# Nanobody variants against an Aspartate/homoserine dehydrogenase NAD-binding domain, mutation by mutation

The target is the Aspartate/homoserine dehydrogenase NAD-binding domain-containing protein from Thioalkalivibrio, possibly one domain of the full sequence. Everything here about structure or binding was calculated; nothing was measured.

Target sequence: MAIQIAIVGLGRVGGRFLELLLDSDTPGMEISAVSEQGDTDGRKLAQARGIPVESVEEILARGDQVDVVYDLTGQAEVRQRLREGMQRGGNCHTVVAPEVMAHLTWSLLTHEAPPDVHANMGY

The binder is a 125-residue nanobody, numbered sequentially along the chain rather than by an antibody scheme.

Starting design: QVQLVESGGGLVQAGGSLRLSCAASGRSVSRYNMGWFRQAPGKEREFVAAIRGQDGSTYYADSVKGRFTISRDNAKNTVYLQMNSLKPEDTAVYYCAAIKALVPVSTQPQYYEYWGQGTQVTVSS

Here is the predicted structure of the unmutated complex.
């Protein structure tokens, strides 16, 4: 069974993470949906590749059909909305992965050390 | 990179059956969502059926549900379209297409990355 992931936030970090996943040849995962309010390059990429672009609430409505939500917004408000939305929906299955988990995934896929959060390369 | 070659097209009378094959090379079909599309003269390519690479789930256009069956044989690296109860409206060039399984299954041809050259199916009255 494929791990169902959603990505919330397709700015600098999330957009690059999406690019990385789409360029990878790693089996066993599927990007169910992404969320981005702005007209970012990451949002455009998702649309061009046929990945559903949804609100946070639409992603939450998927319930336990999503295994992992990467919260790459860096916003405490979004983290709170995700946590509270899962509680209201009775969702005990879905895991919210913070930015550090995207960095870990990055390292595993590229076989390189993750960039510093405040690296001079723009991460 | 996956390369796709369709076969099995031909002329058949209405009510008849055909089985199309899509032989893949280069990569395992299980790494892709595989789809069949068709294009009649003067029309755009339209979705027929898809099979999800990761779990084998199947999807059908309403116009073919109950008549067509998509399947795959991973050992032969081949996807099939069994077409029963054929109608003249099914006349088209049939294309096999693939998109990475990381992306959800789609009915939209513009999202598919790899395409075969097509095989003609003609259903006579």
């Amino acid at each position: 069974m494929a791990i169902q992931i959603a990505i919330v936030g397709l700015g600098r970090v999330g957009g690059r993470f999406l690019e990385l996943l789409l360029d990878s040849d790693t089996p066993g995962m599927e990007i169910s949906a992404v969320s981005e309010q702005g007209d970012t390059d990451g949002r455009k990429l998702a649309q061009a590749r046929g990945i559903p672009v949804e609100s946070v609430e639409e992603i939450l409505a998927r319930g336990d059909q999503v295994d992992v939500v990467y919260d790459l917004t860096g916003q405490a408000e979004v983290r709170q909305r995700l946590r509270e939305g899962m509680q209201r929906g009775g969702n005990c299955h879905t895991v919210v992965a913070p930015e550090v988990m995207a960095h870990l995934t990055w390292s595993l896929l590229t076989h390189e050390a993750p960039p510093d959060v405040h690296a001079n390369m723009g991460y | 990179q996956v390369q796709l070659v369709e076969s099995g097209g031909g002329l058949v009378q209405a009510g008849g059956s055909l089985r199309l094959s899509c032989a893949a090379s280069g990569r395992s079909v299980s790494r892709y969502n595989m789809g069949w599309f068709r294009q009649a003269p003067g029309k755009e390519r339209e979705f027929v059926a898809a099979i999800r690479g990761q779990d084998g789930s199947t999807y059908y256009a309403d116009s073919v549900k109950g008549r067509f069956t998509i399947s795959r044989d991973n050992a032969k690296n081949t996807v099939y379209l069994q077409m029963n109860s054929l109608k003249p409206e099914d006349t088209a060039v049939y294309y096999c297409a693939a998109i990475k399984a990381l992306v959800p299954v789609s009915t939209q041809p513009q999202y598919y990355e790899y395409w075969g050259q097509g095989t003609q199916v003609t259903v006579s009255s």

In the starting model, CDR3 did most of the work. Binder L102 sat against target L21, L22, M29 and I31, and its backbone hydrogen-bonded with the backbone of I31. Binder Y111 lay on target A48, R49 and G50, beside a salt bridge from binder E113 to R49. Binder K100 hydrogen-bonded to the backbone of target L22 and S24, and P104 touched E30. From CDR1, R27 and R31 both paired with target D25. From CDR2, R52 paired with target E30, while Q54 reached A2, G28 and the backbone of M29.

Each variant below is compared with the current lead, meaning the best design up to that point.

## I99V and K100E

This variant carried two CDR3 mutations, I99V and K100E, and its predicted binding was far weaker than the starting design's. The starting design stayed the lead. I99 had made only slight contact with target R49, whereas K100 held the backbone of L22 and S24. The model could no longer place either new side chain reliably. A likely factor is charge, since K100E puts a negative group near target D23 and D25, but the two mutations were not separated.

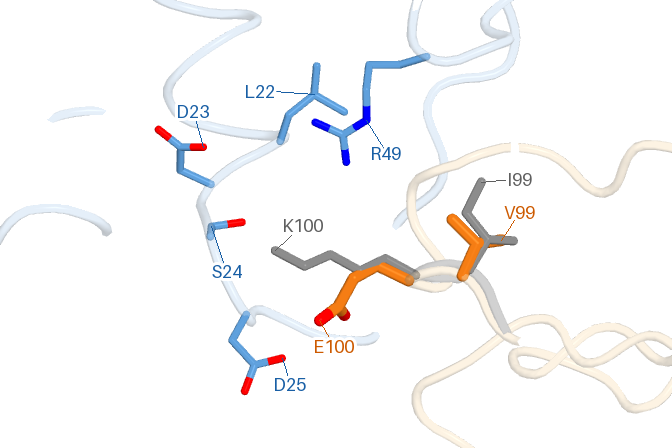
Close-up of K100E and I99V, with the old side chains in gray, the new ones in orange and target residues L22, D23, S24, D25 and R49 in blue. The close-ups each come from a single predicted structure, whose polar contacts are dashed; some don't hold up in repeat predictions, and the text doesn't count them.

## Y111L

Compared with the current lead, Y111L in CDR3 produced looser predicted binding, so it was not kept. Y111 had covered target A48, R49 and G50; L111 still met R49 and G50 but lost A48. Contacts from Q54 to G28 and from P104 to E30 also disappeared. Leucine is nonpolar but smaller and not aromatic, which probably left this patch less well covered.

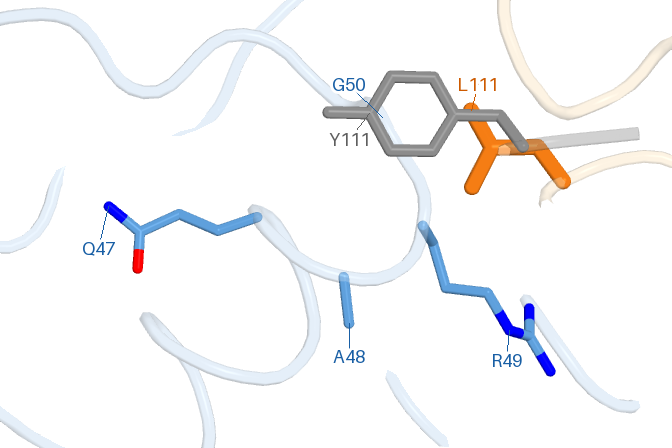
Close-up of Y111L beside target residues Q47, A48, R49 and G50.

## E113Q

After E113Q, the modelled binder showed rough parity in affinity with the current lead, and the lead was left unchanged. E113, near the end of CDR3, had formed a salt bridge with target R49. Neutral Q113 could not, and kept only a faint contact with that residue. The inference is that this charge pair added little to the predicted binding.

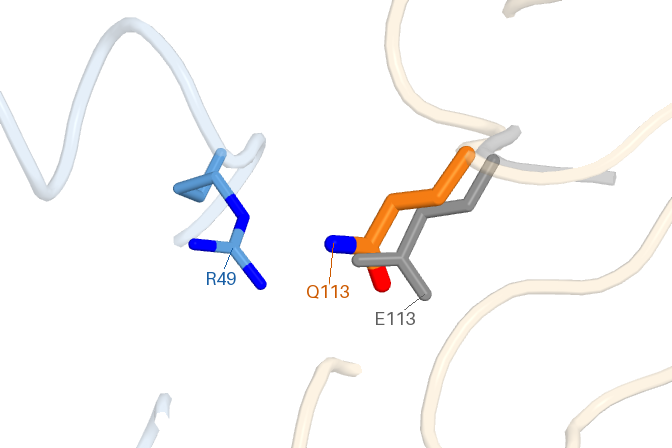
Close-up of E113Q beside target residue R49.

## L102I

The next variant was L102I, in the middle of CDR3, and its binding was predicted to be stronger than the lead's. It became the current lead. I102 kept the contacts with target L21, L22, M29 and I31, kept the backbone pairing with I31, and added contact with E30. Both side chains are nonpolar and similar in size, so the gain probably reflects a modest difference in fit.

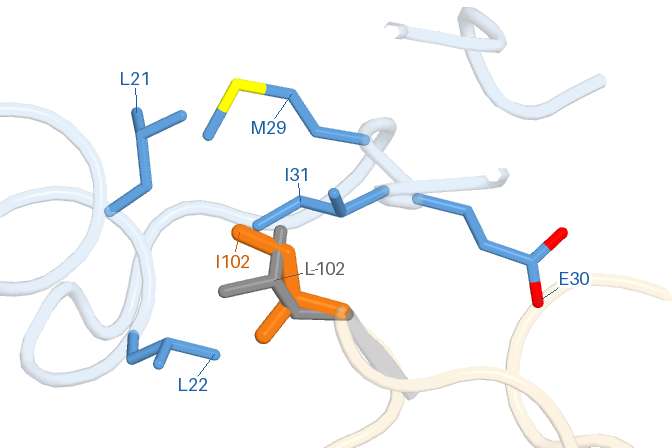
Close-up of L102I beside target residues L21, L22, M29, E30 and I31.

## I102L and Y111G

I102L and Y111G together, set against the current lead, gave much looser predicted binding, and the lead stayed. L102 made the same listed contacts as I102, including the backbone pairing. At 111, glycine left only a trace of contact with target R49 and G50, although V103 gained contact with I51. Losing the whole tyrosine side chain probably accounts for much of the drop, but undoing L102I may have contributed too.

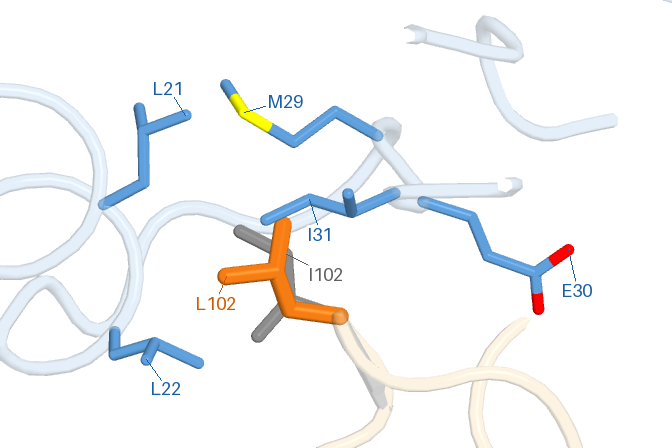
Close-up of I102L beside target residues L21, L22, M29, E30 and I31.

## R52Y

With R52Y in CDR2, the binder was expected to suffer a large loss in affinity relative to the current lead, and the mutation was dropped. R52 had formed a salt bridge with target E30. Tyrosine carries no positive charge to replace it, and the model found no dependable position for Y52. Loss of that charge pairing is the likeliest reason.

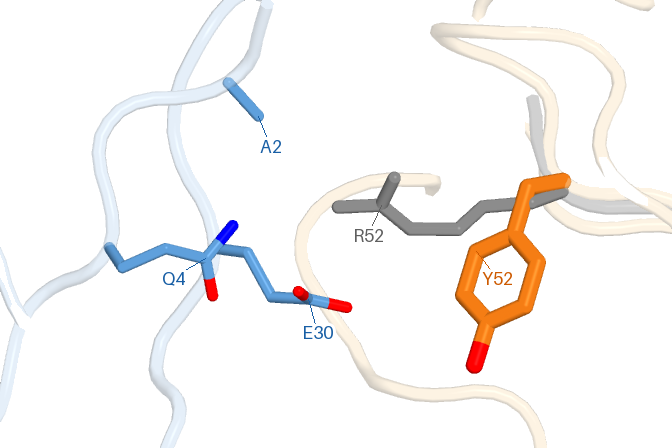
Close-up of R52Y beside target residues A2, Q4 and E30.

## V103T

The V103T variant, changed in CDR3, was predicted to bind less strongly than the current lead, which remained in place. V103 had made light contact with target L22, E30, R49, G50 and I51. T103 rested on I51 alone, and the neighboring P104 lost its contact with E30. Threonine is close to valine in size but more polar, which may suit this spot less well.

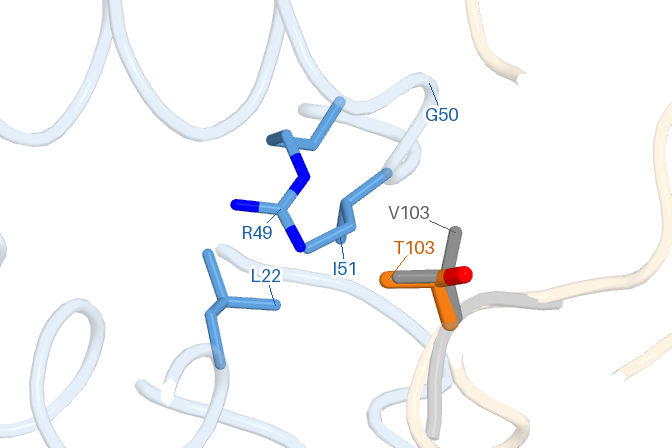
Close-up of V103T beside target residues L22, R49, G50 and I51.

## V103W and Y111W

Placing V103W and Y111W together in CDR3 led to far looser predicted binding than the current lead's, so neither was carried forward. V103 had only brushed the target, while Y111 had lain across A48, R49 and G50. Neither tryptophan settled into a reliable position. Two bulkier side chains may have been too much for this part of the interface, though the pair cannot be split.

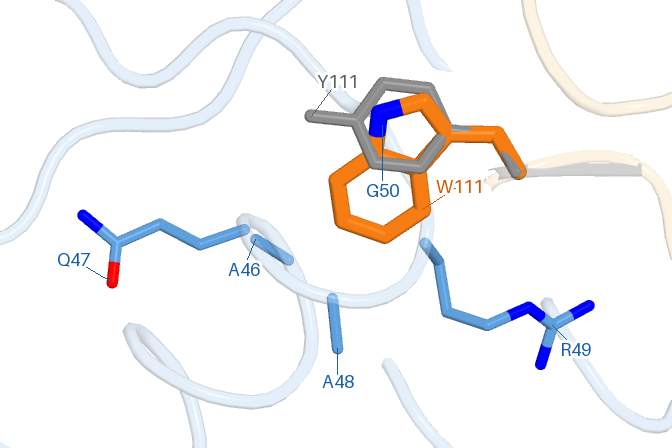
Close-up of Y111W beside target residues A46, Q47, A48, R49 and G50.

## A101L and Y111L

After A101L and Y111L, both in CDR3, the model showed a large loss in affinity against the current lead, which was retained. A101 had lightly touched target M29 and E30; L101 added only a faint contact with P27. L111 again reached R49 and G50 but not A48. Y111L had already looked unfavorable alone in the earlier lead, so it probably contributed here, while the share due to A101L is unclear.

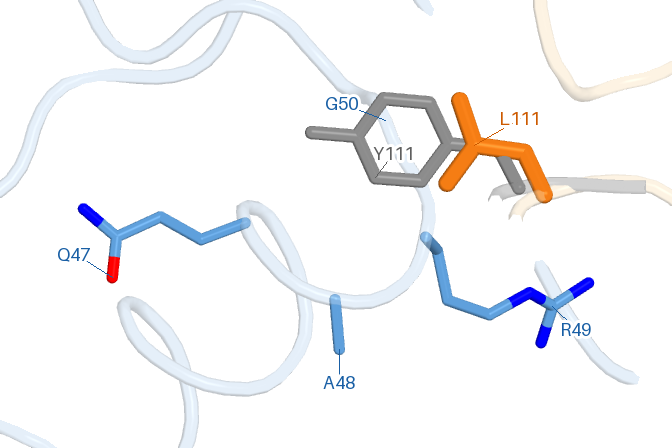
Close-up of Y111L beside target residues Q47, A48, R49 and G50.

## Q54N and I99L

This variant combined Q54N in CDR2 with I99L in CDR3, and its binding was predicted to be stronger than the lead's. Both mutations were carried forward. Yet the contacts thinned out: N54 kept target A2 but lost G28 and the hydrogen bonds to the backbone of G28 and M29, L99 had no steady contact, and K100 lost a hydrogen bond to the backbone of D23. The contacts do not explain the gain, nor do they show which mutation supplied it.

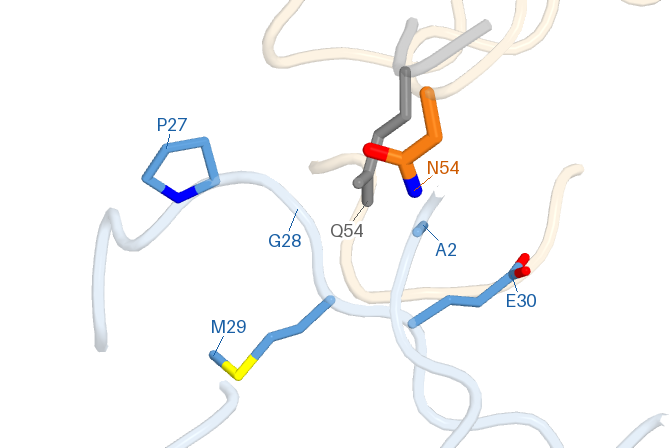
Close-up of Q54N beside target residues A2, P27, G28, M29 and E30.

## V103E

V103E in CDR3, relative to the current lead, resulted in much looser predicted binding, and V103 was kept. Valine had touched target L22, E30, R49, G50 and I51 lightly, but E103 had no trustworthy placement. A negative charge close to target E30 is probably unwelcome, even with R49 nearby.

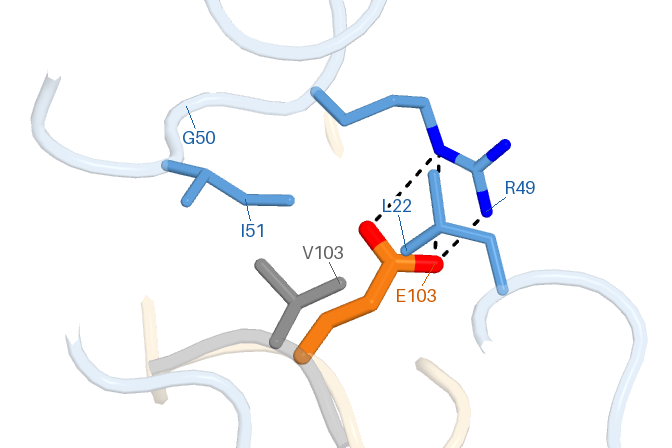
Close-up of V103E beside target residues L22, R49, G50 and I51.

## R31D

Following R31D in CDR1, predicted affinity was about level with the current lead's, and R31 stayed. R31 had paired with target D25 and hydrogen-bonded to its backbone. D31 only grazed P27, and P104 lost contact with E30, but binder K100 formed a new salt bridge with D25. That replacement may have offset the loss.

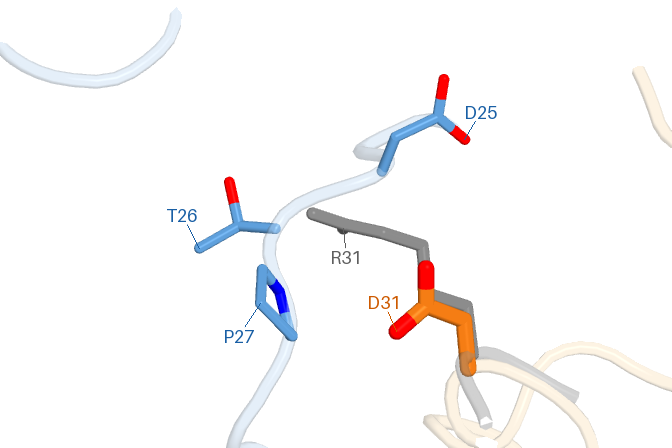
Close-up of R31D beside target residues D25, T26 and P27.

## A101H

The A101H variant, altered in CDR3, was predicted to bind far more weakly than the current lead, so A101 remained. Alanine had barely met target M29 and E30. H101 appeared to gain, with a hydrogen bond to the backbone of T26 and contact with P27. The contacts therefore don't account for the drop; the larger side chain may simply fit poorly.

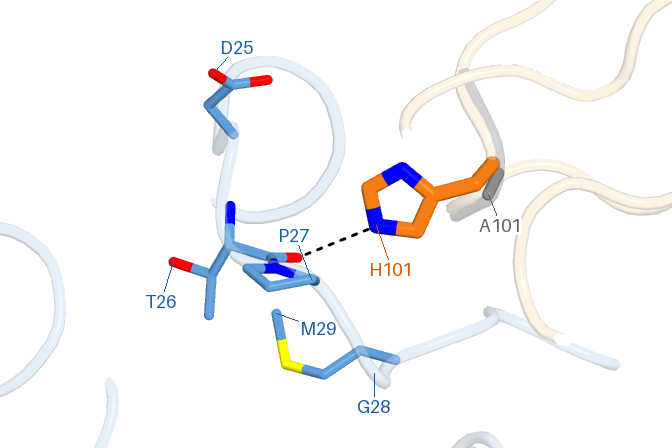
Close-up of A101H beside target residues D25, T26, P27, G28 and M29.

## R31D and E113Y

R31D with E113Y gave looser predicted binding than the current lead, and neither was adopted. D31 again only skimmed target P27 while K100 paired with D25. Y113 lost the salt bridge to R49 and found no steady contact. Since R31D alone was roughly neutral in this same lead, E113Y probably brought the loss.

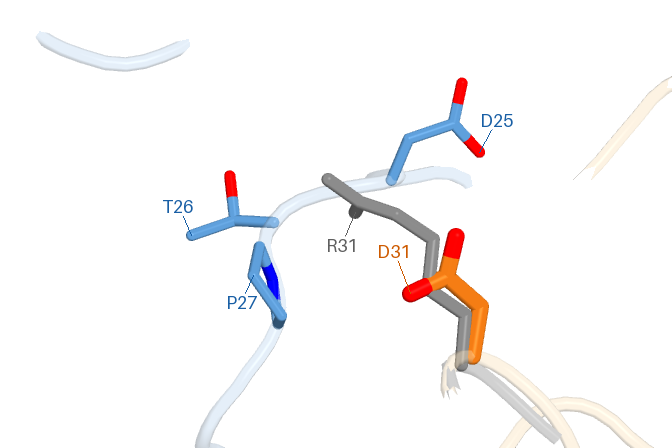
Close-up of R31D beside target residues D25, T26 and P27.

## I102W and Y111W

After I102W and Y111W, the binder was predicted to lose a great deal of affinity relative to the current lead, which stayed as it was. I102 had filled the nonpolar patch of target L21, L22, M29 and I31, and Y111 had covered A48, R49 and G50. Neither tryptophan was placed with confidence. Excess bulk is a plausible cause, but the variant does not say at which position.

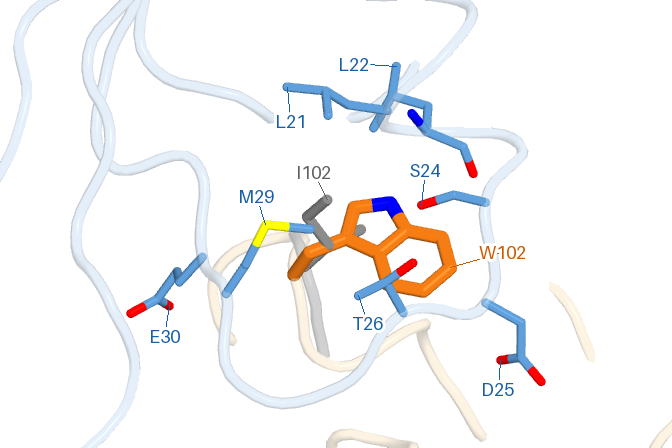
Close-up of I102W beside target residues L21, L22, S24, D25, T26, M29 and E30.

## The final design

The overall best was the lead carrying L102I, Q54N and I99L, with predicted binding far stronger than the starting design's.

Final design: QVQLVESGGGLVQAGGSLRLSCAASGRSVSRYNMGWFRQAPGKEREFVAAIRGNDGSTYYADSVKGRFTISRDNAKNTVYLQMNSLKPEDTAVYYCAALKAIVPVSTQPQYYEYWGQGTQVTVSS

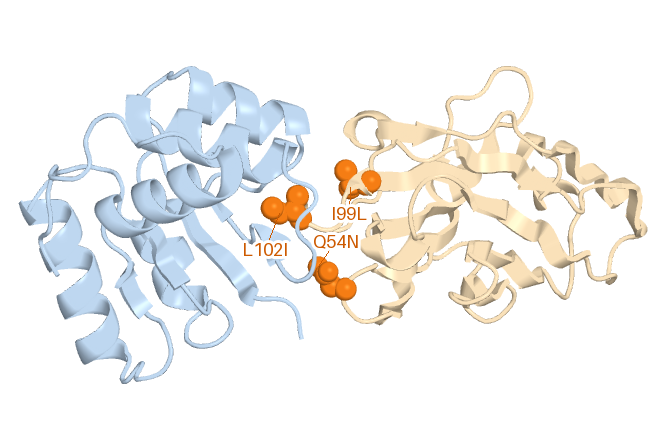
The whole final complex, with the target in pale blue, the binder in pale orange and the side chains that differ from the start as orange spheres.

## What this target wants from a binder

The predictions favor a compact, nonpolar side chain at binder 102, against target L21, L22, M29 and I31, with isoleucine ahead of leucine. At 111 they favor tyrosine over target A48, R49 and G50: leucine alone was worse, and glycine and tryptophan appeared only in losing pairs.

Position 103 is best kept small and nonpolar, since threonine and glutamate both lost ground. Alanine looks safest at 101, where histidine did badly and leucine was tried only alongside Y111L.

For charge, the predictions favor arginine at 52, facing target E30, and probably lysine at 100, near D23 and D25. R31 and E113 seem more replaceable: R31D and E113Q were each about neutral, though tyrosine at 113 looks like one to avoid. Asparagine at 54 and leucine at 99 are worth keeping as a pair, because their separate effects remain unknown.